# Antibody mutations against a STAS/SEC14 domain-containing protein

The target is a STAS/SEC14 domain-containing protein from Pseudomonadota: MTIELKPVKIDTGSPDEEGRLAFAGDRLVAVLVLLSDEHAEAGKWFLEAGFGKLNVRPEPVFRDLAEASRWIEAQLKRALF

The starting antibody Fv, numbered sequentially along each chain, is: VH: QVQLVQSGAEVKKPGASVKVSCKGSGYNFAVEIMHWVRQAPGQRLEWIGEIHPGYGLIKYNQKFKGRVTLTVDISASTAYMELSSLRSEDTAVYYCARLVYDKATKNSYFIWGQGTLVTVSS VL: DVVMTQSPLSLPVTPGEPASISCRSSQSLVNSKGKTKLNWYLQKPGQSPQLLIYGVSNRFSGVPDRFSGSGSGTDFTLKISRVEAEDVGVYYCMQNRQAPPTFGQGTKVEIK

The two are predicted to dock like this:
Amino acid sequence: MTIELKPVKIDTGSPDEEGRLAFAGDRLVAVLVLLSDEHAEAGKWFLEAGFGKLNVRPEPVFRDLAEASRWIEAQLKRALF
Amino acid sequence: QVQLVQSGAEVKKPGASVKVSCKGSGYNFAVEIMHWVRQAPGQRLEWIGEIHPGYGLIKYNQKFKGRVTLTVDISASTAYMELSSLRSEDTAVYYCARLVYDKATKNSYFIWGQGTLVTVSS
Amino acid sequence: DVVMTQSPLSLPVTPGEPASISCRSSQSLVNSKGKTKLNWYLQKPGQSPQLLIYGVSNRFSGVPDRFSGSGSGTDFTLKISRVEAEDVGVYYCMQNRQAPPTFGQGTKVEIK
Repeated sequence: MTIELKPVKIDTGSPDEEGRLAFAGDRLVAVLVLLSDEHAEAGKWFLEAGFGKLNVRPEPVFRDLAEASRWIEAQLKRALF
Repeated sequence: QVQLVQSGAEVKKPGASVKVSCKGSGYNFAVEIMHWVRQAPGQRLEWIGEIHPGYGLIKYNQKFKGRVTLTVDISASTAYMELSSLRSEDTAVYYCARLVYDKATKNSYFIWGQGTLVTVSS
Repeated sequence: DVVMTQSPLSLPVTPGEPASISCRSSQSLVNSKGKTKLNWYLQKPGQSPQLLIYGVSNRFSGVPDRFSGSGSGTDFTLKISRVEAEDVGVYYCMQNRQAPPTFGQGTKVEIK
């Protein structure tokens, strides 16, 4: 199953407003936000929200969207018993 | 009114630890990065680290590696800086500073707490 | 880390006269959106730093118009057109283009 990333603006109340909606088929599975220049990790992607299997703590930071997509795919393939 | 109110002055012996609090009010504490900066007598402003309260993202100055811990209590709108294994060189005023983003100019700036004097003496 | 260098480090002034403080960064402070991330703070005796100017030239609310900022890239200037007794203290430039934020050494302005 391929993860589709759709651009969105997120009203976070901060400059971290550029986002992606992550879809597995017709299901929204995660929301990613680009960390603004104000962060030490500026330019990386943060898991703003993860649903179901992706609702993890601590929320990961990804170097780029390719890393985020691979991580999402791996989590969705994990067996839950 | 927007305020950062820090805990009171501390006197410590070498080897002890200190925990400074910084209570924010009048703004959305969870979304603004909190910085910690110190100033020893006659010295430059020295960055200690930053914490994003909502995301839990933390970065430390490597100079303080292993000695500093930044935490927050979102429900109390309070940030904490703990410095362990204190030395006389750690005598300084410790500031919290919120990083404010101005949307109109797309620039950010610090608004500072009042400072907390930590004195380390034998 | 971005190195911030101020000159002069000590600036004795006569009230009513102009003052000028220079700040130089080791790297450009312009971000990908074309914004220059350079701020000026004043630390009055016994007080915490207070914001004067952000983004090179924007005066913060309540800052008198005798304070002005200018510059570009790596070279910046703070000017006080007519120094008043209340302007004494240590002036710092600060960059927040690149983490960690860094400060100049400070310029101590005092009445001679």

All structures and outcomes here come from a model's prediction of the interface, and none is measured.

1. We begin with three heavy-chain mutations: Y to G at position 55, L to I at 57 and S to Y at 108. Y55 and L57 cover the target's L35 and F46, while Y55 hydrogen-bonds to its E48 and S108 to its E38. The modelled interface deteriorates sharply, and the antibody can no longer be placed reliably. Losing one ring and crowding in another could each be responsible. The starting design remains our template, the design we build on.

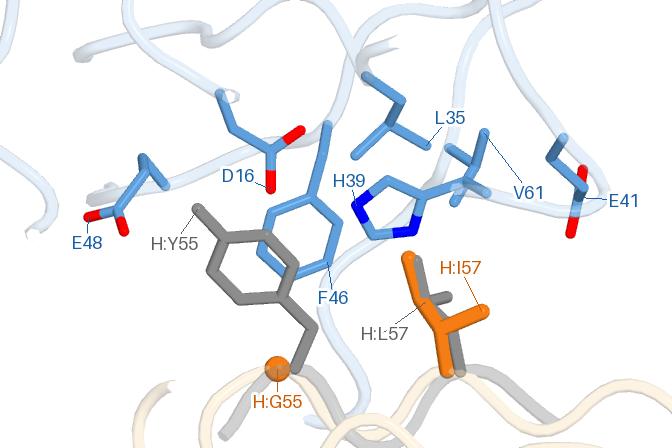
Heavy-chain Y to G at 55 and L to I at 57 are overlaid on the template's pose near target L35, F46 and E48, with old side chains gray, new ones orange and target residues blue. Throughout, dashed lines are the polar contacts of just the one model drawn; some don't hold up in repeat predictions, and the text doesn't count them.

2. Next, the heavy chain takes I to S at position 33 and L to W at 57. I33 rests against target E38 and H39, and L57 against target L35, F46 and V61. The result is a large deterioration, with no dependable pose. Serine may be too small for its site, or tryptophan too bulky.

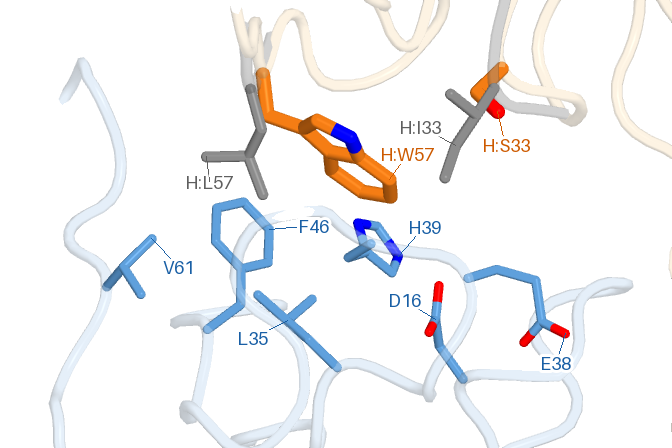
Heavy-chain I to S at 33 and L to W at 57 are overlaid on the template's pose near target L35, E38, H39 and F46.

3. This step pairs heavy-chain E to F at position 50 with Y to L at 101. E50 hydrogen-bonds to the backbone of target A40, and Y101 lies against target P15 and E38. The modelled interface deteriorates severely, leaving the placement uncertain. Phenylalanine cannot make that hydrogen bond and leucine lacks a flat ring, so either may contribute.

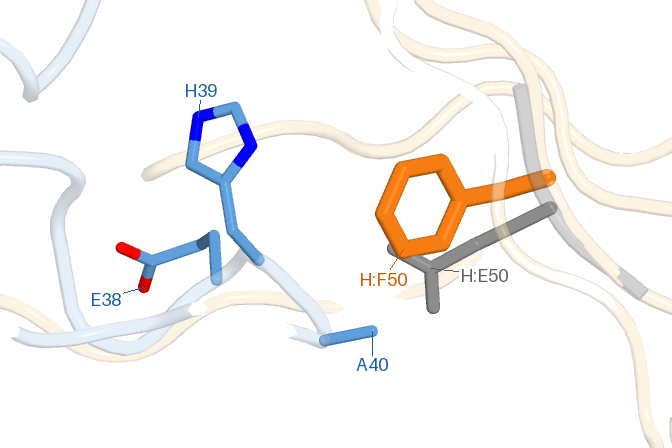
Heavy-chain E to F at 50 is overlaid on the template's pose beside target E38, H39 and A40.

4. Now we try heavy-chain I to L at position 33 and L to V at 57, with light-chain N to D at 31. I33 meets target E38 and H39, L57 covers the hydrophobic patch around target L35, and N31 hydrogen-bonds to target D37. The modelled interface deteriorates greatly, and no trustworthy pose emerges. Repulsion between the new aspartate and D37 is plausible, though the shape changes may also matter.

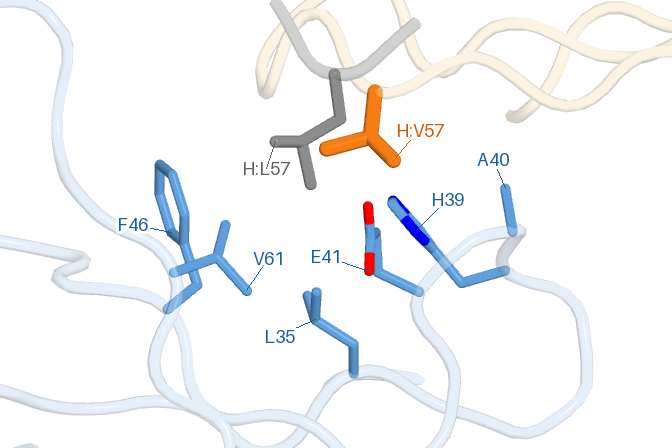
Heavy-chain L to V at 57 appears with target L35, F46 and V61.

5. The heavy chain receives V to I at position 31 and K to Y at 103. V31 only grazes the target loop from T12 to S14, and K103 grazes target E17. The modelled interface improves, and this becomes the template. I31 settles against target G13, while Y103 lies on S14 and hydrogen-bonds to the backbone of both. Heavy-chain Y55 also shifts its packing from target E48 to D16, gaining a hydrogen bond there. Fuller contact with this loop probably helps, though we cannot divide the credit.

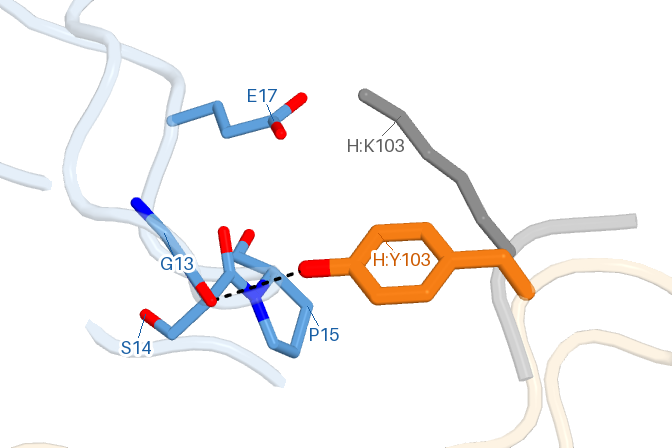
Heavy-chain K to Y at 103 is shown with target G13, S14, P15 and E17.

6. We combine heavy-chain Y to R at position 55 and K to Y at 59 with light-chain N to R at 96. Y55 contacts target D16, L35, H39 and F46, K59 touches target A40, and N96 has no steady partner. We see the modelled interface improve, and carry all three forward. R55 forms salt bridges with target D16 and E48 while still meeting F46. Y59 covers target A40 and E41, and R96 bonds to the backbone of target D37 and E38 and pairs with E38's charge. Placing arginines beside these acids likely outweighs the contacts lost at target V61 and G13.

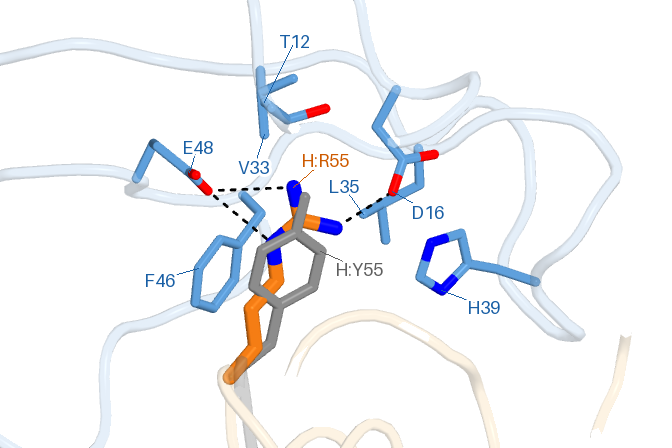
Heavy-chain Y to R at 55 is drawn among target D16, F46 and E48.

7. Here the mutations are heavy-chain Y to F at position 101, and light-chain R to H at 96 and A to L at 99. Y101 meets target P15 and E38, R96 engages target D37 and E38, and A99 touches target A40. The modelled interface deteriorates markedly. F101 and L99 keep the same partners, but H96 has no lasting contact. That points to the loss of arginine, without clearing the other two.

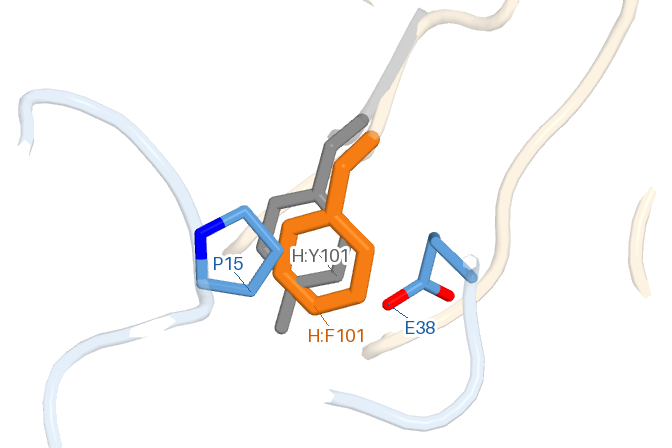
Heavy-chain Y to F at 101 appears beside target P15 and E38.

8. In the heavy chain we change H to T at position 52 and L to N at 99. H52 leans on target H39, and L99 on target E38. The modelled interface improves, giving us a new template. T52 hardly reaches H39, whereas N99 hydrogen-bonds to E38. An amide plausibly suits that carboxylate better than leucine does, although the smaller residue at 52 may also help. The gain comes even though light-chain R96 loses its salt bridge and heavy-chain Y103 its bond to target S14.

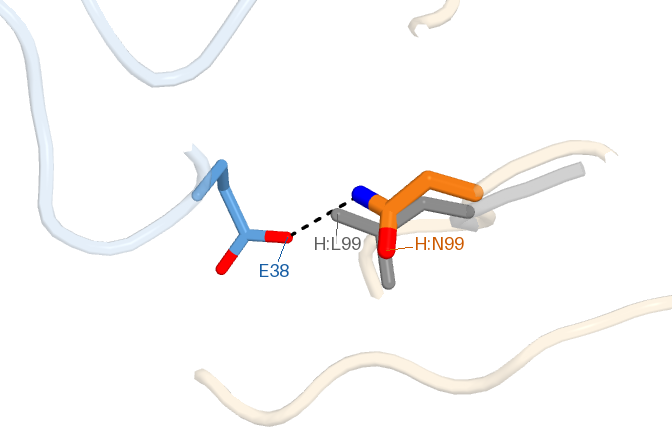
Heavy-chain L to N at 99 is shown with target E38.

9. The next step makes heavy-chain L to I at position 57 and S to N at 108. L57 sits on target L35 and F46, and S108 hydrogen-bonds to target E38. This time the modelled interface deteriorates. I57 keeps the same partners, but N108 touches E38 without bonding, and the salt bridge from light-chain K37 moves from target E38 to D37. The larger side chain may disturb the polar network around E38.

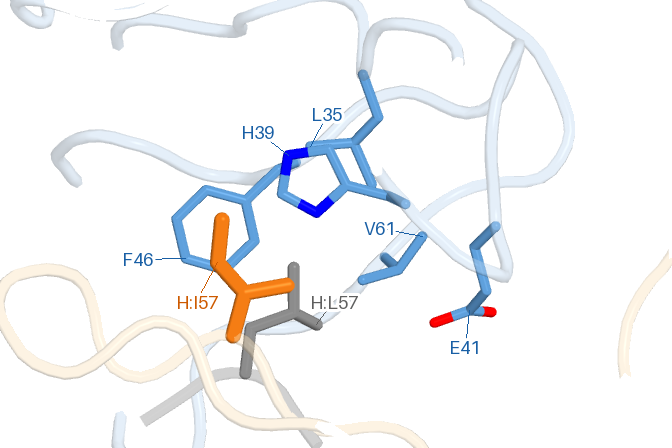
Heavy-chain L to I at 57 is drawn near target L35, F46 and V61.

10. Consider heavy-chain R to I at position 55, I to T at 58 and Y to K at 103. R55 bridges target D16 and E48, I58 brushes target E41, and Y103 skims the target loop around S14. A steep deterioration of the modelled interface follows. I55 retains only target F46, T58 and K103 find no stable partners, and light-chain K37 loses its bridge to target E38. The missing charge pairs are the likeliest cause.

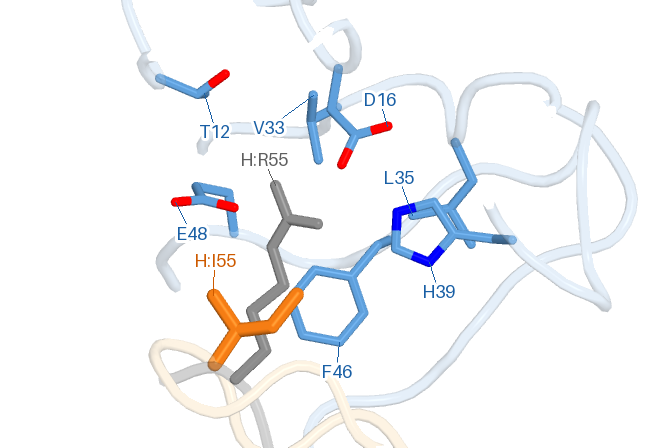
Heavy-chain R to I at 55 appears among target D16, F46 and E48.

11. We now make heavy-chain Y to R at position 59 and light-chain R to W at 96. Y59 covers target A40 and E41, and R96 bonds to the backbone of target E38. The modelled interface deteriorates badly. R59 keeps the tyrosine's partners, W96 lies against target H39 and A40, and light-chain K33 gains a salt bridge to target D37. These apparently cannot make up for the lost backbone bond, the lost tyrosine ring, or both.

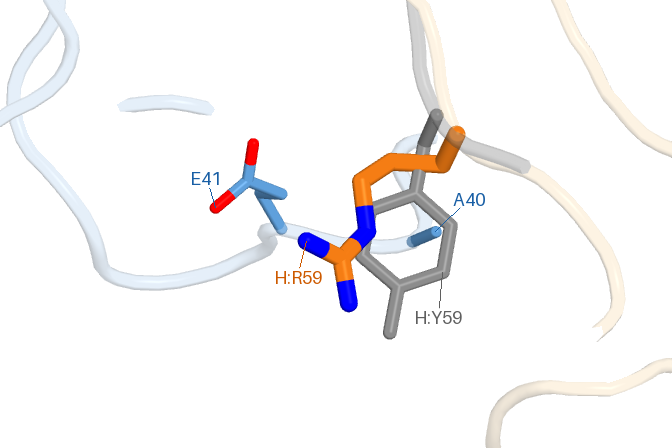
Heavy-chain Y to R at 59 is shown beside target A40 and E41.

12. This step restores three starting residues: heavy-chain I to V at position 31 and Y to K at 59, and light-chain R to N at 96. The template's residues touch target G13, A40 with E41, and the E38 backbone, respectively. The modelled interface deteriorates. V31 and K59 keep those contacts, with V31 adding target S14, but N96 makes none that persists. Arginine's reach again seems useful.

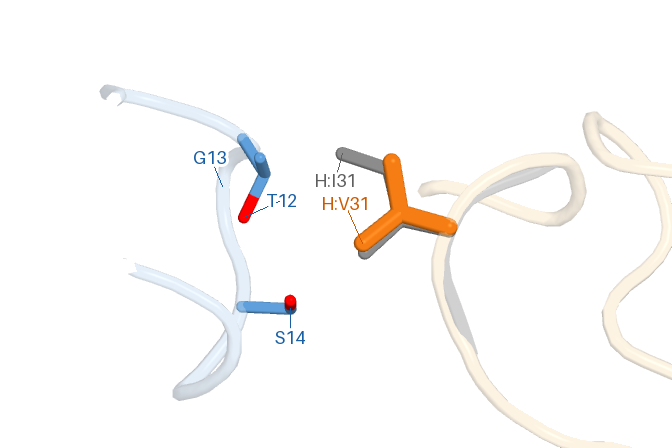
Heavy-chain I to V at 31 is drawn with target T12, G13 and S14.

13. Another reversion takes heavy-chain R to Y at position 55 and Y to K at 59. R55 pairs with target D16 and E48, while Y59 lies over target A40 and E41. Here too the modelled interface deteriorates. K59 keeps its neighbours, and Y55 hydrogen-bonds to D16 and covers target L35, H39 and F46, though heavy-chain L57 slips off F46. Broader packing at 55 seems a poor trade for salt bridges, but lysine at 59 may share the cost.

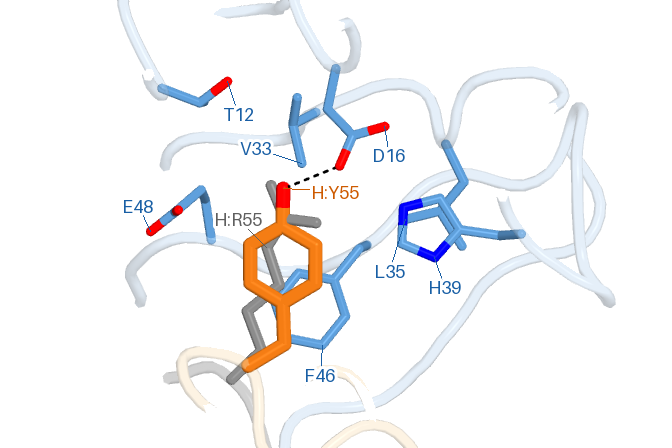
Heavy-chain R to Y at 55 appears with target D16, L35, H39, F46 and E48.

14. Next come heavy-chain I to K at position 31 and Y to K at 59, with light-chain P to Q at 100. I31 touches target G13, Y59 target A40 and E41, and P100 nothing consistently. The deterioration in the modelled interface is large. K31 keeps G13 and bonds to the backbone of target T12, K59 loses E41, and Q100 stays out of contact. These modest changes do not explain so big a drop.

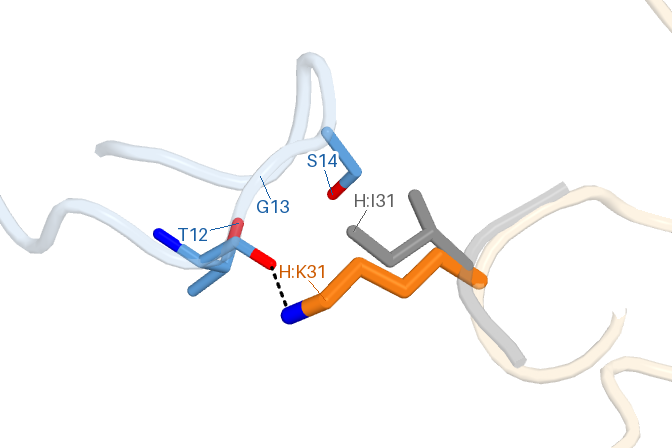
Heavy-chain I to K at 31 is shown near target T12, G13 and S14.

15. We try heavy-chain I to K at position 31 and T to Y at 52, plus light-chain K to N at 33. I31 rests on target G13, while T52 and K33 just brush target H39 and D37, respectively. The modelled interface deteriorates. K31 exchanges G13 for a backbone bond to target T12, Y52 presses on H39, and N33 has no steady partner. A ring at 52 may be unfavorable, consistent with step 8, but its effect is not isolated.

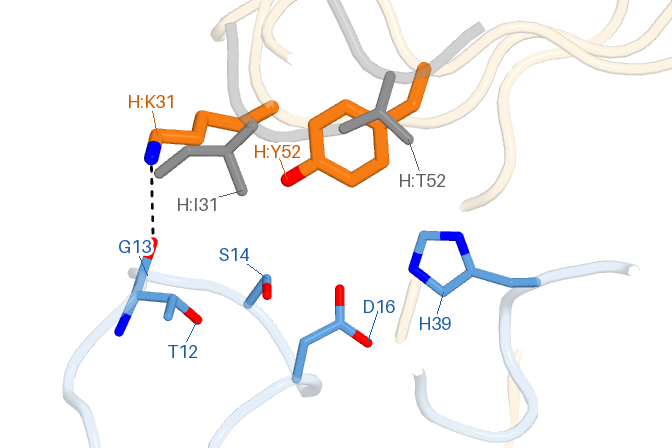
Heavy-chain I to K at 31 and T to Y at 52 appear with target T12, G13 and H39.

16. The heavy chain takes I to T at position 33 and R to N at 55. I33 lies against target E38 and H39, and R55 reaches target D16, F46 and E48. The modelled interface deteriorates strongly. T33 scarcely meets H39, and N55 keeps only F46. Both the lost packing and the lost salt bridges could contribute.

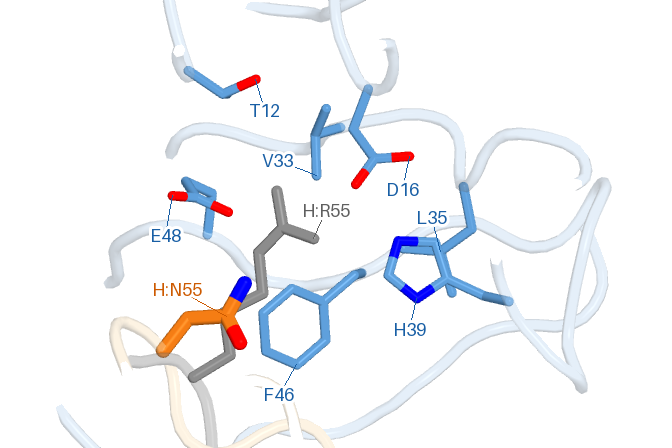
Heavy-chain R to N at 55 is drawn among target D16, F46 and E48.

17. We change heavy-chain R to G at position 55 and Y to L at 103, with light-chain K to H at 37. R55 pairs with target D16 and E48, Y103 skims the loop around target S14, and K37 pairs with target E38. The modelled interface deteriorates drastically, with no reliable pose to inspect. Removing positive charges that face target acids is a likely reason.

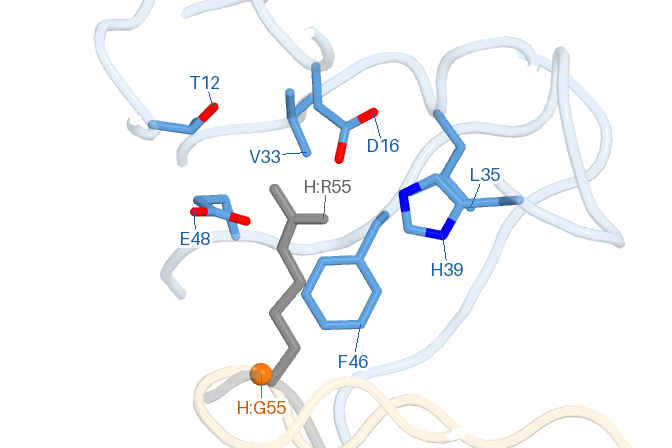
Heavy-chain R to G at 55 is overlaid on the template's pose near target D16, F46 and E48.

The best design carries the mutations from steps 5, 6 and 8, and its confidently modelled interface is far better than the starting one: VH: QVQLVQSGAEVKKPGASVKVSCKGSGYNFAIEIMHWVRQAPGQRLEWIGEITPGRGLIYYNQKFKGRVTLTVDISASTAYMELSSLRSEDTAVYYCARNVYDYATKNSYFIWGQGTLVTVSS VL: DVVMTQSPLSLPVTPGEPASISCRSSQSLVNSKGKTKLNWYLQKPGQSPQLLIYGVSNRFSGVPDRFSGSGSGTDFTLKISRVEAEDVGVYYCMQRRQAPPTFGQGTKVEIK

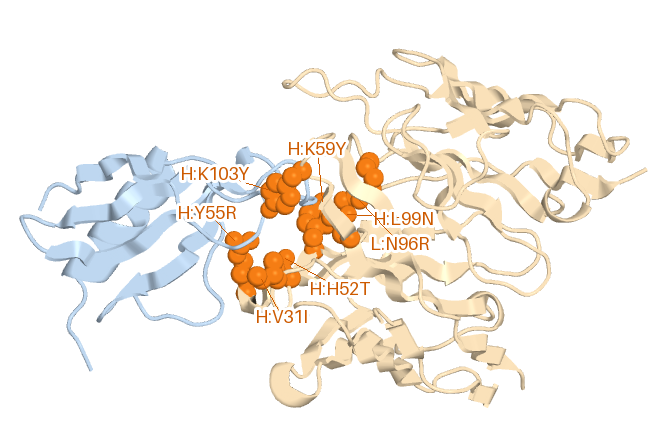
The final complex shows the target in pale blue and the antibody in pale orange, with side chains that differ from the start as orange spheres.

So what does this target want? The predictions favor well-placed positive charges and hydrogen-bond donors facing its acids. Arginine at heavy-chain 55 spans target D16 and E48. Target E38 is surrounded by small polar heavy-chain N99 and S108 and by basic light-chain K37 and R96, the last reaching its backbone. Light-chain N31 bonds to target D37, and heavy-chain E50 to the backbone of target A40.

Around these bonds, the predictions favor aliphatic and aromatic packing from the heavy chain: I31 on target G13, I33 on E38 and H39, L57 on L35 and F46, Y59 on A40 and E41, and Y101 on P15 and E38. They disfavor designs that give up either arginine, put an acid beside target D37, enlarge heavy-chain S108 or place lysine at heavy-chain 31. Because every step changes several residues together, each of these preferences remains an inference.